Mutations in a nanobody designed against a Pseudooceanicola polyketide cyclase

The target was a polyketide cyclase from Pseudooceanicola.

Target sequence: MGGFADTFVTRVPGQVPLSDYVAAFYTSPVFKAERLILRLAGHPSTDDDAIAVAQGTKDRFAIWRDPIRTQTELLMQEASGATASWFMVEPGSEETTLYFGSHVRPRADGSGMPFLFKVLAGFHNVYSHALLSAAARRLRAM

Starting nanobody, numbered sequentially: QVQLVESGGGLVQAEGSLRLSCLVSGDISSNYVIGWYRQAPGKQREFVARIEPDGSTVYADSVRGRFTISKDNSKKTLYLQMGSLQPEDTAVYYCRLSDFGSYWGQGTQVTVSS

Modelled complex:
């Protein structure tokens, strides 16, 4: 199975449920830049869509679909199967640990874009850190 | 597929020591979280210690100063050195790896007699 996957972690004060974390993530300014790109590509979404998915009342927004969730974890998949996002919360006594995982696969036809894949992997790491940090900042402001 | 196998559990007297090991096999990324949890009979599974991707360690308050988590990347093995053990530390200890999902070992029993 080719591609890359990474897991990122941070902590925020207080008890944070999964739904609040996912909502903060998908409505953060960093993720809204991605949503703007997706809107221009014909896949618009609203904050209400993102919040509904975070709460489990909606099964998709933009290009993301097929959630698999528990009380503490959410796996969201992109329609073509090229990417997936994983979220987890682990509440402690005074803080909650937030997990964000991301998986990017090469295309199934094996044509590969080795150079572009490596560039995306490097950008992916920086972008993933920025996404998680922005989500944490939003949660701290609540 | 990731597999985790714990070992090193057993029966030990209060104030004694044990070292737990967790052998990791399978494909894992370069950035993951790995750690130890425990579950005593009739209680919820609780966090013990973890190593975060940047190498920093985090401990539950109940074990800080008595337990030390470490790993050896060349052996793909996570360790938990447990010192000053008390009967309250009696539990099944689980290794957990978080790398785009969570993987759990089957657990190893630690029993601390008074």
């Amino acid at each position: 199975m080719g591609g890359f996957a990474d897991t990122f972690v941070t902590r925020v004060p207080g008890q944070v449920p999964l739904s609040d974390y996912v909502a903060a993530f998908y409505t953060s300014p960093v993720f809204k830049a991605e949503r703007l790109i997706l809107r221009l590509a014909g896949h618009p979404s609203t904050d209400d869509d993102a919040i509904a998915v975070a709460q489990g009342t909606k099964d998709r927004f933009a290009i993301w679909r097929d959630p698999i969730r528990t009380q503490t974890e959410l796996l969201m998949q992109e329609a073509s199967g090229a990417t997936a996002s994983w979220f987890m919360v682990e509440p402690g006594s005074e803080e909650t640990t937030l997990y964000f995982g991301s998986h990017v696969r090469p295309r199934a036809d094996g044509s590969g874009m080795p150079f572009l894949f490596k560039v995306l992997a490097g950008f992916h790491n920086v972008y993933s850190h920025a996404l998680l940090s922005a989500a944490a900042r939003r949660l701290r402001a609540m | 597929q990731v597999q985790l196998v714990e070992s090193g559990g057993g029966l030990v007297q209060a104030e004694g020591s044990l070292r737990l090991s967790c052998l990791v096999s399978g494909d894992i990324s370069s950035n993951y979280v790995i750690g130890w949890y425990r579950q005593a009979p009739g209680k919820q599974r609780e966090f013990v210690a973890r190593i975060e991707p940047d190498g920093s360690t985090v401990y539950a308050d109940s074990v800080r100063g008595r337990f030390t988590i470490s790993k050896d990347n060349s052996k793909k093995t996570l360790y938990l050195q447990m010192g000053s053990l008390q009967p309250e530390d009696t539990a099944v200890y689980y290794c957990r790896l978080s790398d785009f999902g969570s993987y759990w070992g089957q657990g190893t029993q630690v029993t601390v007699s008074s």

All structures and outcomes described here were predicted by computer, and none was measured in an experiment.

1. The first candidate carried S98M in CDR3, where the serine had rested against target Y99. It was predicted to bind more tightly than the starting design and became the running best. The methionine kept that contact and also reached target W86 and M88, probably because its long, nonpolar side chain covered a hydrophobic patch that serine could not span.

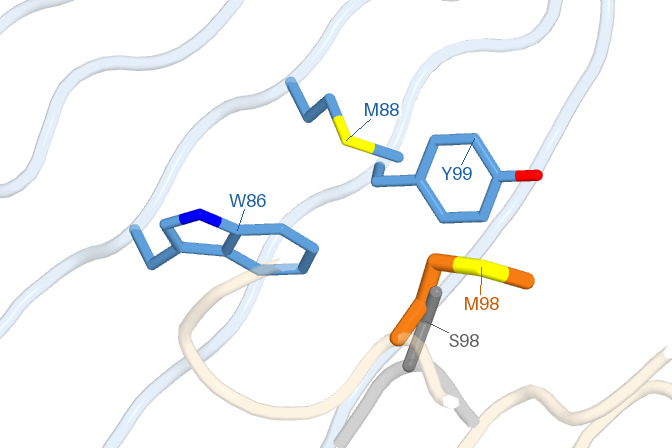
S98M beside target W86, M88 and Y99, with the old side chain in gray, the new one in orange and target residues in blue. Each close-up shows one of several predicted models, with close polar atoms joined by dashes; the text counts only contacts that most of the models share.

2. F100Y added a hydroxyl to a CDR3 ring that lay against target L75, A84, W86, G101, S102 and H103. Predicted affinity declined, and the mutation was dropped. The tyrosine had the same neighbors, and its backbone formed a hydrogen bond to target T7. The contacts did not explain the decline, although the hydroxyl may have been awkward to accommodate.

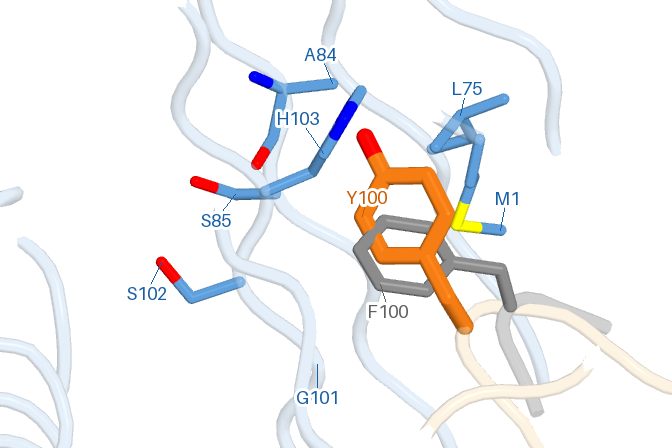
F100Y with target L75, A84, G101, S102 and H103.

3. R50L removed a CDR2 arginine that sat near the like-charged target R11. The mutation was computed to be strongly detrimental and was discarded. The candidate could not be placed reliably on the target. In the starting design, the arginine had formed a salt bridge with target E90 and a hydrogen bond to target T97, so its polar interactions may have outweighed any repulsion.

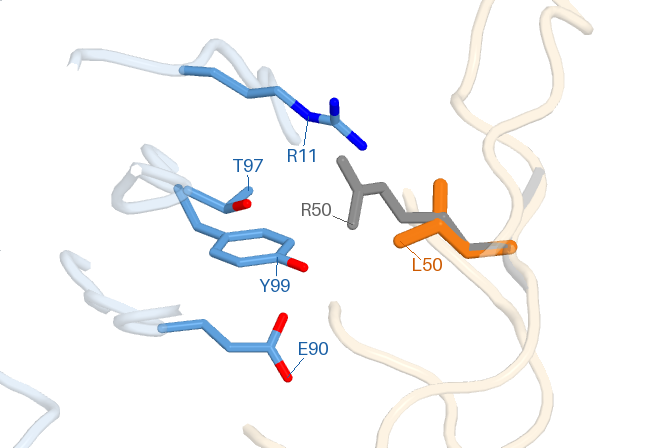
R50L superimposed on the earlier design's pose, with target R11, E90, T97 and Y99.

4. F100N put a small amide in place of the CDR3 ring that contacted target L75, W86, H103 and their neighbors. The modelled result was essentially no change in binding, and the running best kept phenylalanine. The asparagine touched target G101 and hydrogen-bonded to the backbone of target S102, while its own backbone bonded to target T7. Binder R96 also gained a salt bridge with target E73. These polar gains may have offset the lost packing.

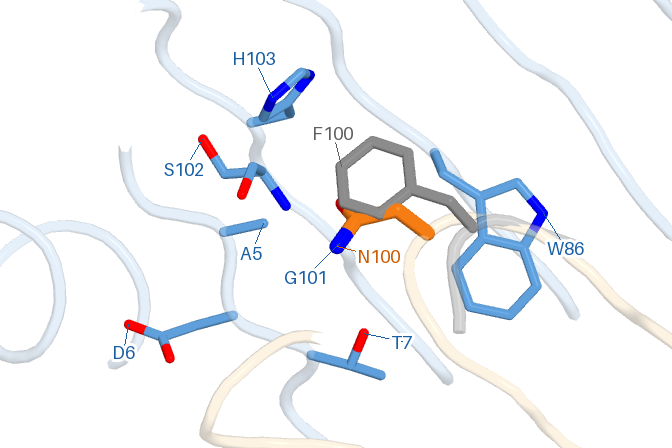
F100N with target T7, W86, G101, S102 and H103.

5. P53N replaced a CDR2 proline that only grazed target T7 and V9. This candidate was expected to bind less tightly than the running best and was set aside. The asparagine lay against target T7 and hydrogen-bonded to its backbone, so the cost may have come from losing the rigidity that proline gives a loop.

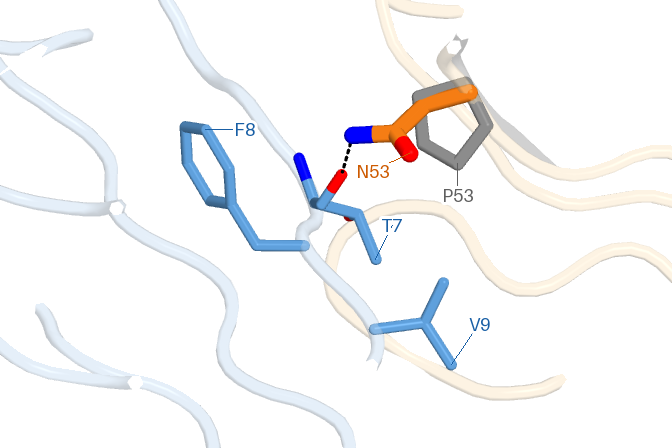
P53N with target T7, F8 and V9.

6. R96M and G101K were made together in CDR3. The arginine had contacted target M88 and formed a salt bridge with target E90, while the glycine had brushed target E73 and W86. Predicted affinity fell sharply, and neither mutation was kept. No dependable model of the complex emerged. Loss of the salt bridge or crowding by the lysine could have been responsible, but their effects were not separated.

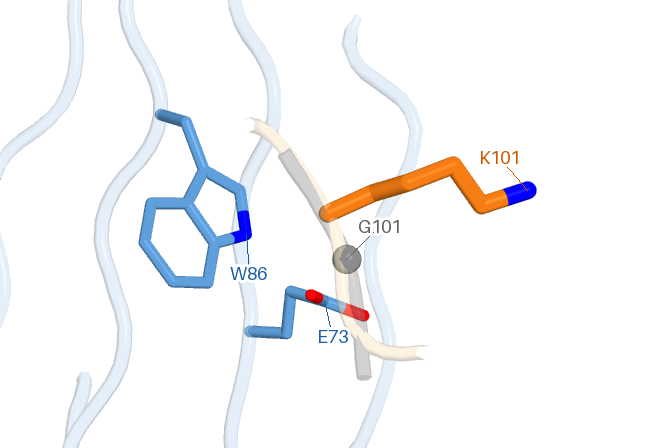
G101K with target E73 and W86.

7. F100W enlarged the CDR3 ring lodged among target L75, A84, W86, G101, S102 and H103. The mutation was predicted to be highly detrimental and was not retained. Tryptophan preserved these contacts and added target S85. Because asparagine had been tolerated and tyrosine had not, this site seemed to penalize anything larger than phenylalanine in this design.

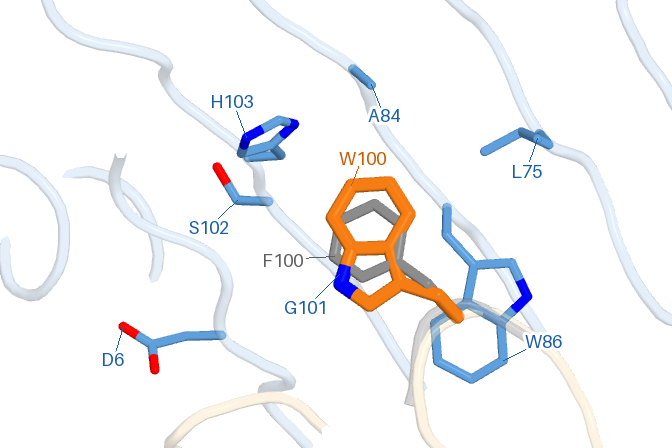
F100W with target L75, A84, W86, G101, S102 and H103.

8. S102M lengthened a CDR3 serine that scarcely reached target E73 and M88. The computed result was an improvement in binding, and the candidate became the running best. The methionine settled against target I68, E73 and W86, plausibly burying more nonpolar surface. Other contacts shifted as well: binder V33 gained target T7, binder R96 lost its salt bridge with target E90, and binder F100 lost touch with target L75.

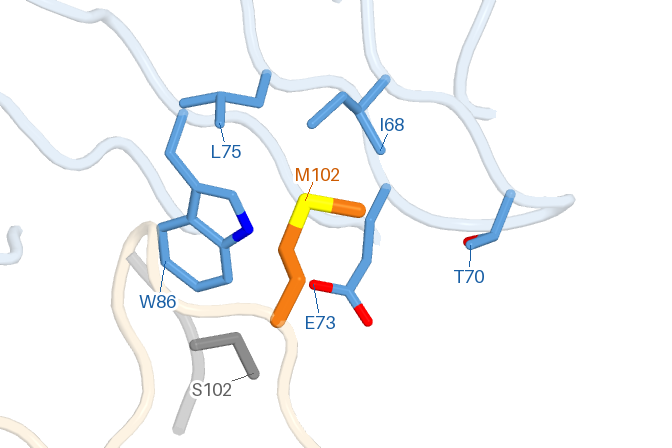
S102M with target I68, T70, E73, L75 and W86, with the old binder superimposed on the new pose.

9. D99P replaced a CDR3 aspartate in marginal contact with target T7 and W86. The candidate was predicted to bind far less tightly than the running best and was rejected. Proline met target A5, D6, T7, W86 and G101, but binder V33 and E52 lost target V9, and binder F47 lost target E90. Its constrained backbone may have reshaped the loop at the expense of the wider interface.

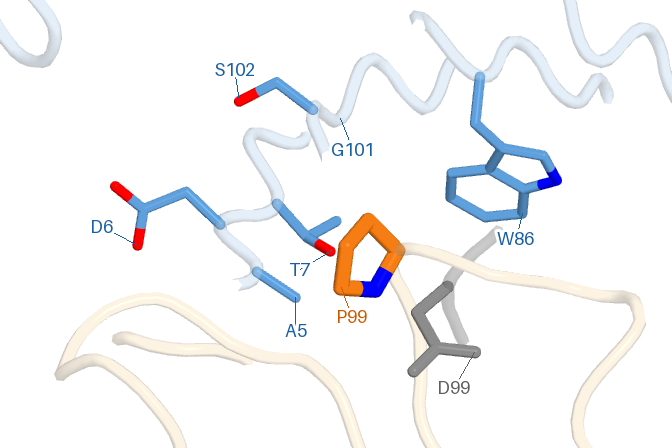
D99P with target A5, D6, T7, W86 and G101.

10. Y32K in CDR1 was combined with F100Y in CDR3. Binder Y32 had made no consistent target contact, while binder F100 now lay against target M1, A5, W86 and H103. Predicted affinity improved, and both mutations were carried forward. The lysine hydrogen-bonded to the backbone of target A5, and the new tyrosine contacted target A5 and H103, although binder S29 and N31 lost hydrogen bonds. The lysine's bond may have helped, but the surroundings of binder position 100 had changed since F100Y was tried alone, so neither mutation could be given the credit.

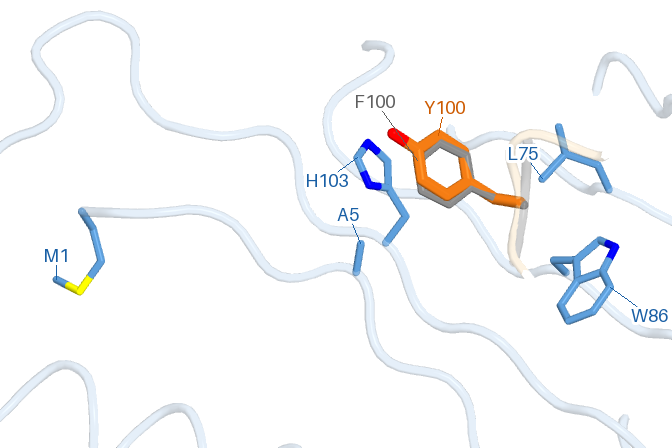
F100Y with target M1, A5, L75, W86 and H103.

11. M102S restored serine where the CDR3 methionine had covered target I68, E73 and W86. The reversal was modelled as strongly detrimental, so methionine stayed. Serine only skimmed target E73 and W86, and new contacts from binder N31, R96 and Y100 evidently did not compensate. This supported the inference that the site favored a long, nonpolar side chain.

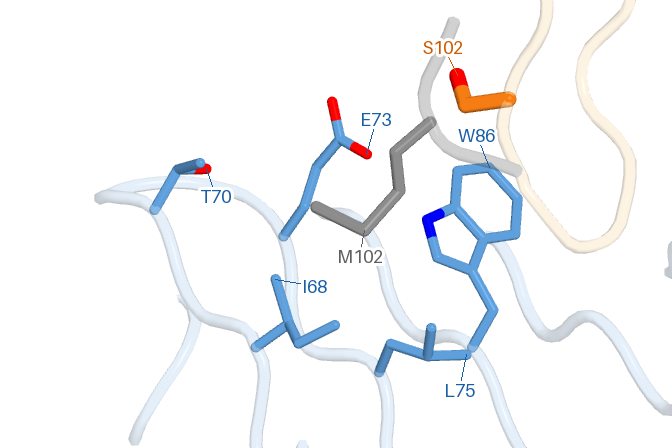
M102S with target I68, T70, E73, L75 and W86.

12. N31D altered a CDR1 asparagine that rested on target D6 and shared a backbone-to-backbone hydrogen bond with target T7. The predicted result was a large loss of binding, and asparagine was retained. The aspartate placed a negative charge beside target D6, the backbone bond disappeared, and binder V33 lost contact with target Y99. Since the side chain hardly changed in size, charge repulsion was the likely cause.

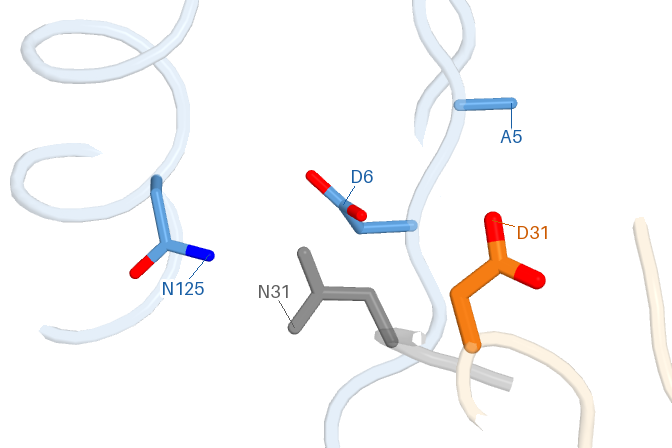
N31D with target A5, D6 and N125.

13. D99Y and Y100S moved the tyrosine one position earlier in CDR3. The aspartate had lightly touched target T7 and W86, and the old tyrosine had contacted target A5 and H103. The candidate was expected to bind less tightly than the running best and was dropped. The new tyrosine met target A5, L75, W86 and H103, hydrogen-bonding to the histidine, while serine found no lasting partner. Binder V33 lost target Y99, and binder R50 lost its hydrogen bond to target T97, suggesting that the pair disturbed the fit elsewhere.

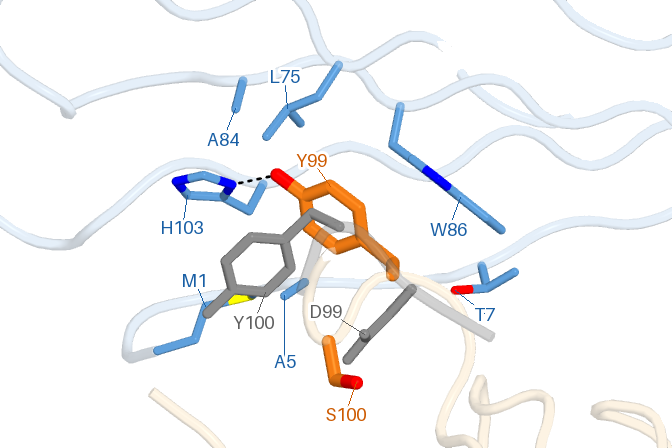
D99Y and Y100S with target A5, T7, L75, W86 and H103.

14. S30G removed a CDR1 side chain that had no persistent contact with the target. Computed affinity improved, and the candidate became the running best. Glycine made no steady contact either, but the adjacent binder N31 now reached target F8. The benefit was probably indirect, with a more flexible backbone letting the loop settle against the target strand.

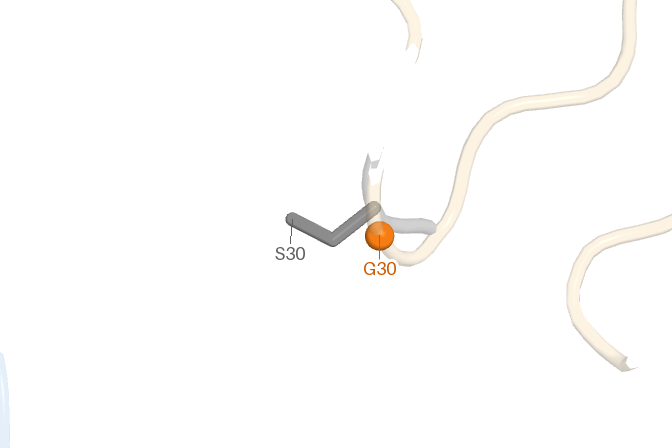
S30G, with no target residue near enough to be drawn.

15. M98W and M102R were introduced together in CDR3. Binder M98 had lain against target W86 and Y99, its backbone bonded to target T7, and binder M102 had covered target I68, E73 and W86. The pair was predicted to be severely detrimental and was not adopted. The candidate had no well-defined position on the target. Added bulk, added charge or both may have spoiled the packing around target W86.

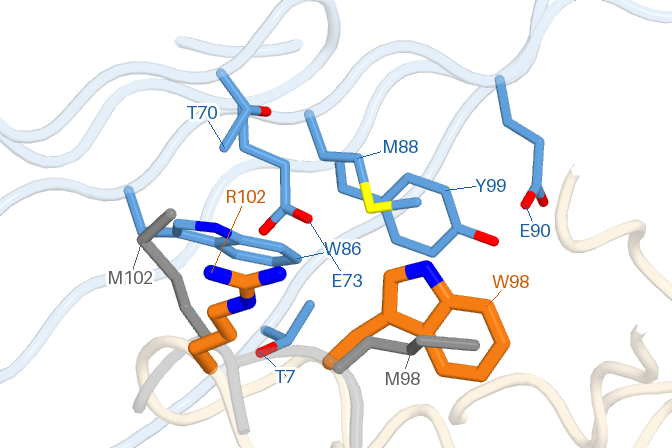
M98W and M102R superimposed on the earlier design's pose, with target T7, E73, W86, M88 and Y99.

The best design overall was candidate 14, which carried S30G, Y32K, S98M, F100Y and S102M. Its interface was modelled with confidence, and it was predicted to bind far better than the starting nanobody.

Final sequence: QVQLVESGGGLVQAEGSLRLSCLVSGDISGNKVIGWYRQAPGKQREFVARIEPDGSTVYADSVRGRFTISKDNSKKTLYLQMGSLQPEDTAVYYCRLMDYGMYWGQGTQVTVSS

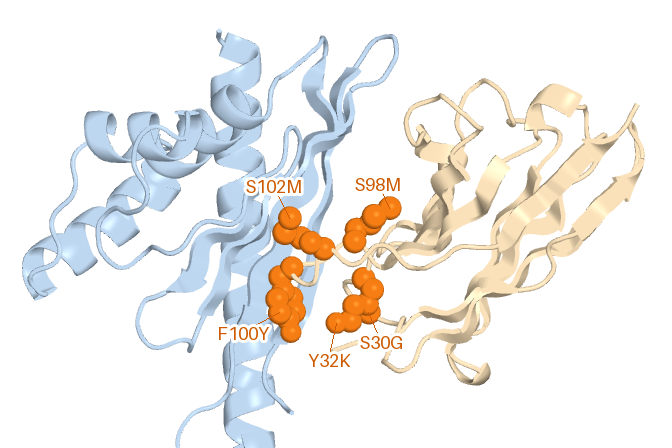
The whole final complex, with the target in pale blue, the binder in pale orange and the side chains that differ from the start as orange spheres.

Taken together, the predictions favored flexible, nonpolar side chains around target W86, supplied by methionines at binder positions 98 and 102. Along the target strand from A5 to V9, they favored a neutral asparagine at binder position 31, glycine at 30 and proline at 53. Binder K32 and Y100 were supported only as a pair. Polar contacts completed the interface: binder Y37 and R50 engaged target E90, binder E52 paired with target R11, and binder R96 paired with target E73. Of these, only R50 was mutated alone, and arginine was strongly preferred to leucine.

The predictions disfavored a negative charge at binder position 31, proline at 99, tryptophan at 100 and serine at 102, as well as the pairs R96M with G101K, D99Y with Y100S, and M98W with M102R. Extra contacts at a mutated position were often not enough, particularly when they came with losses elsewhere along the interface.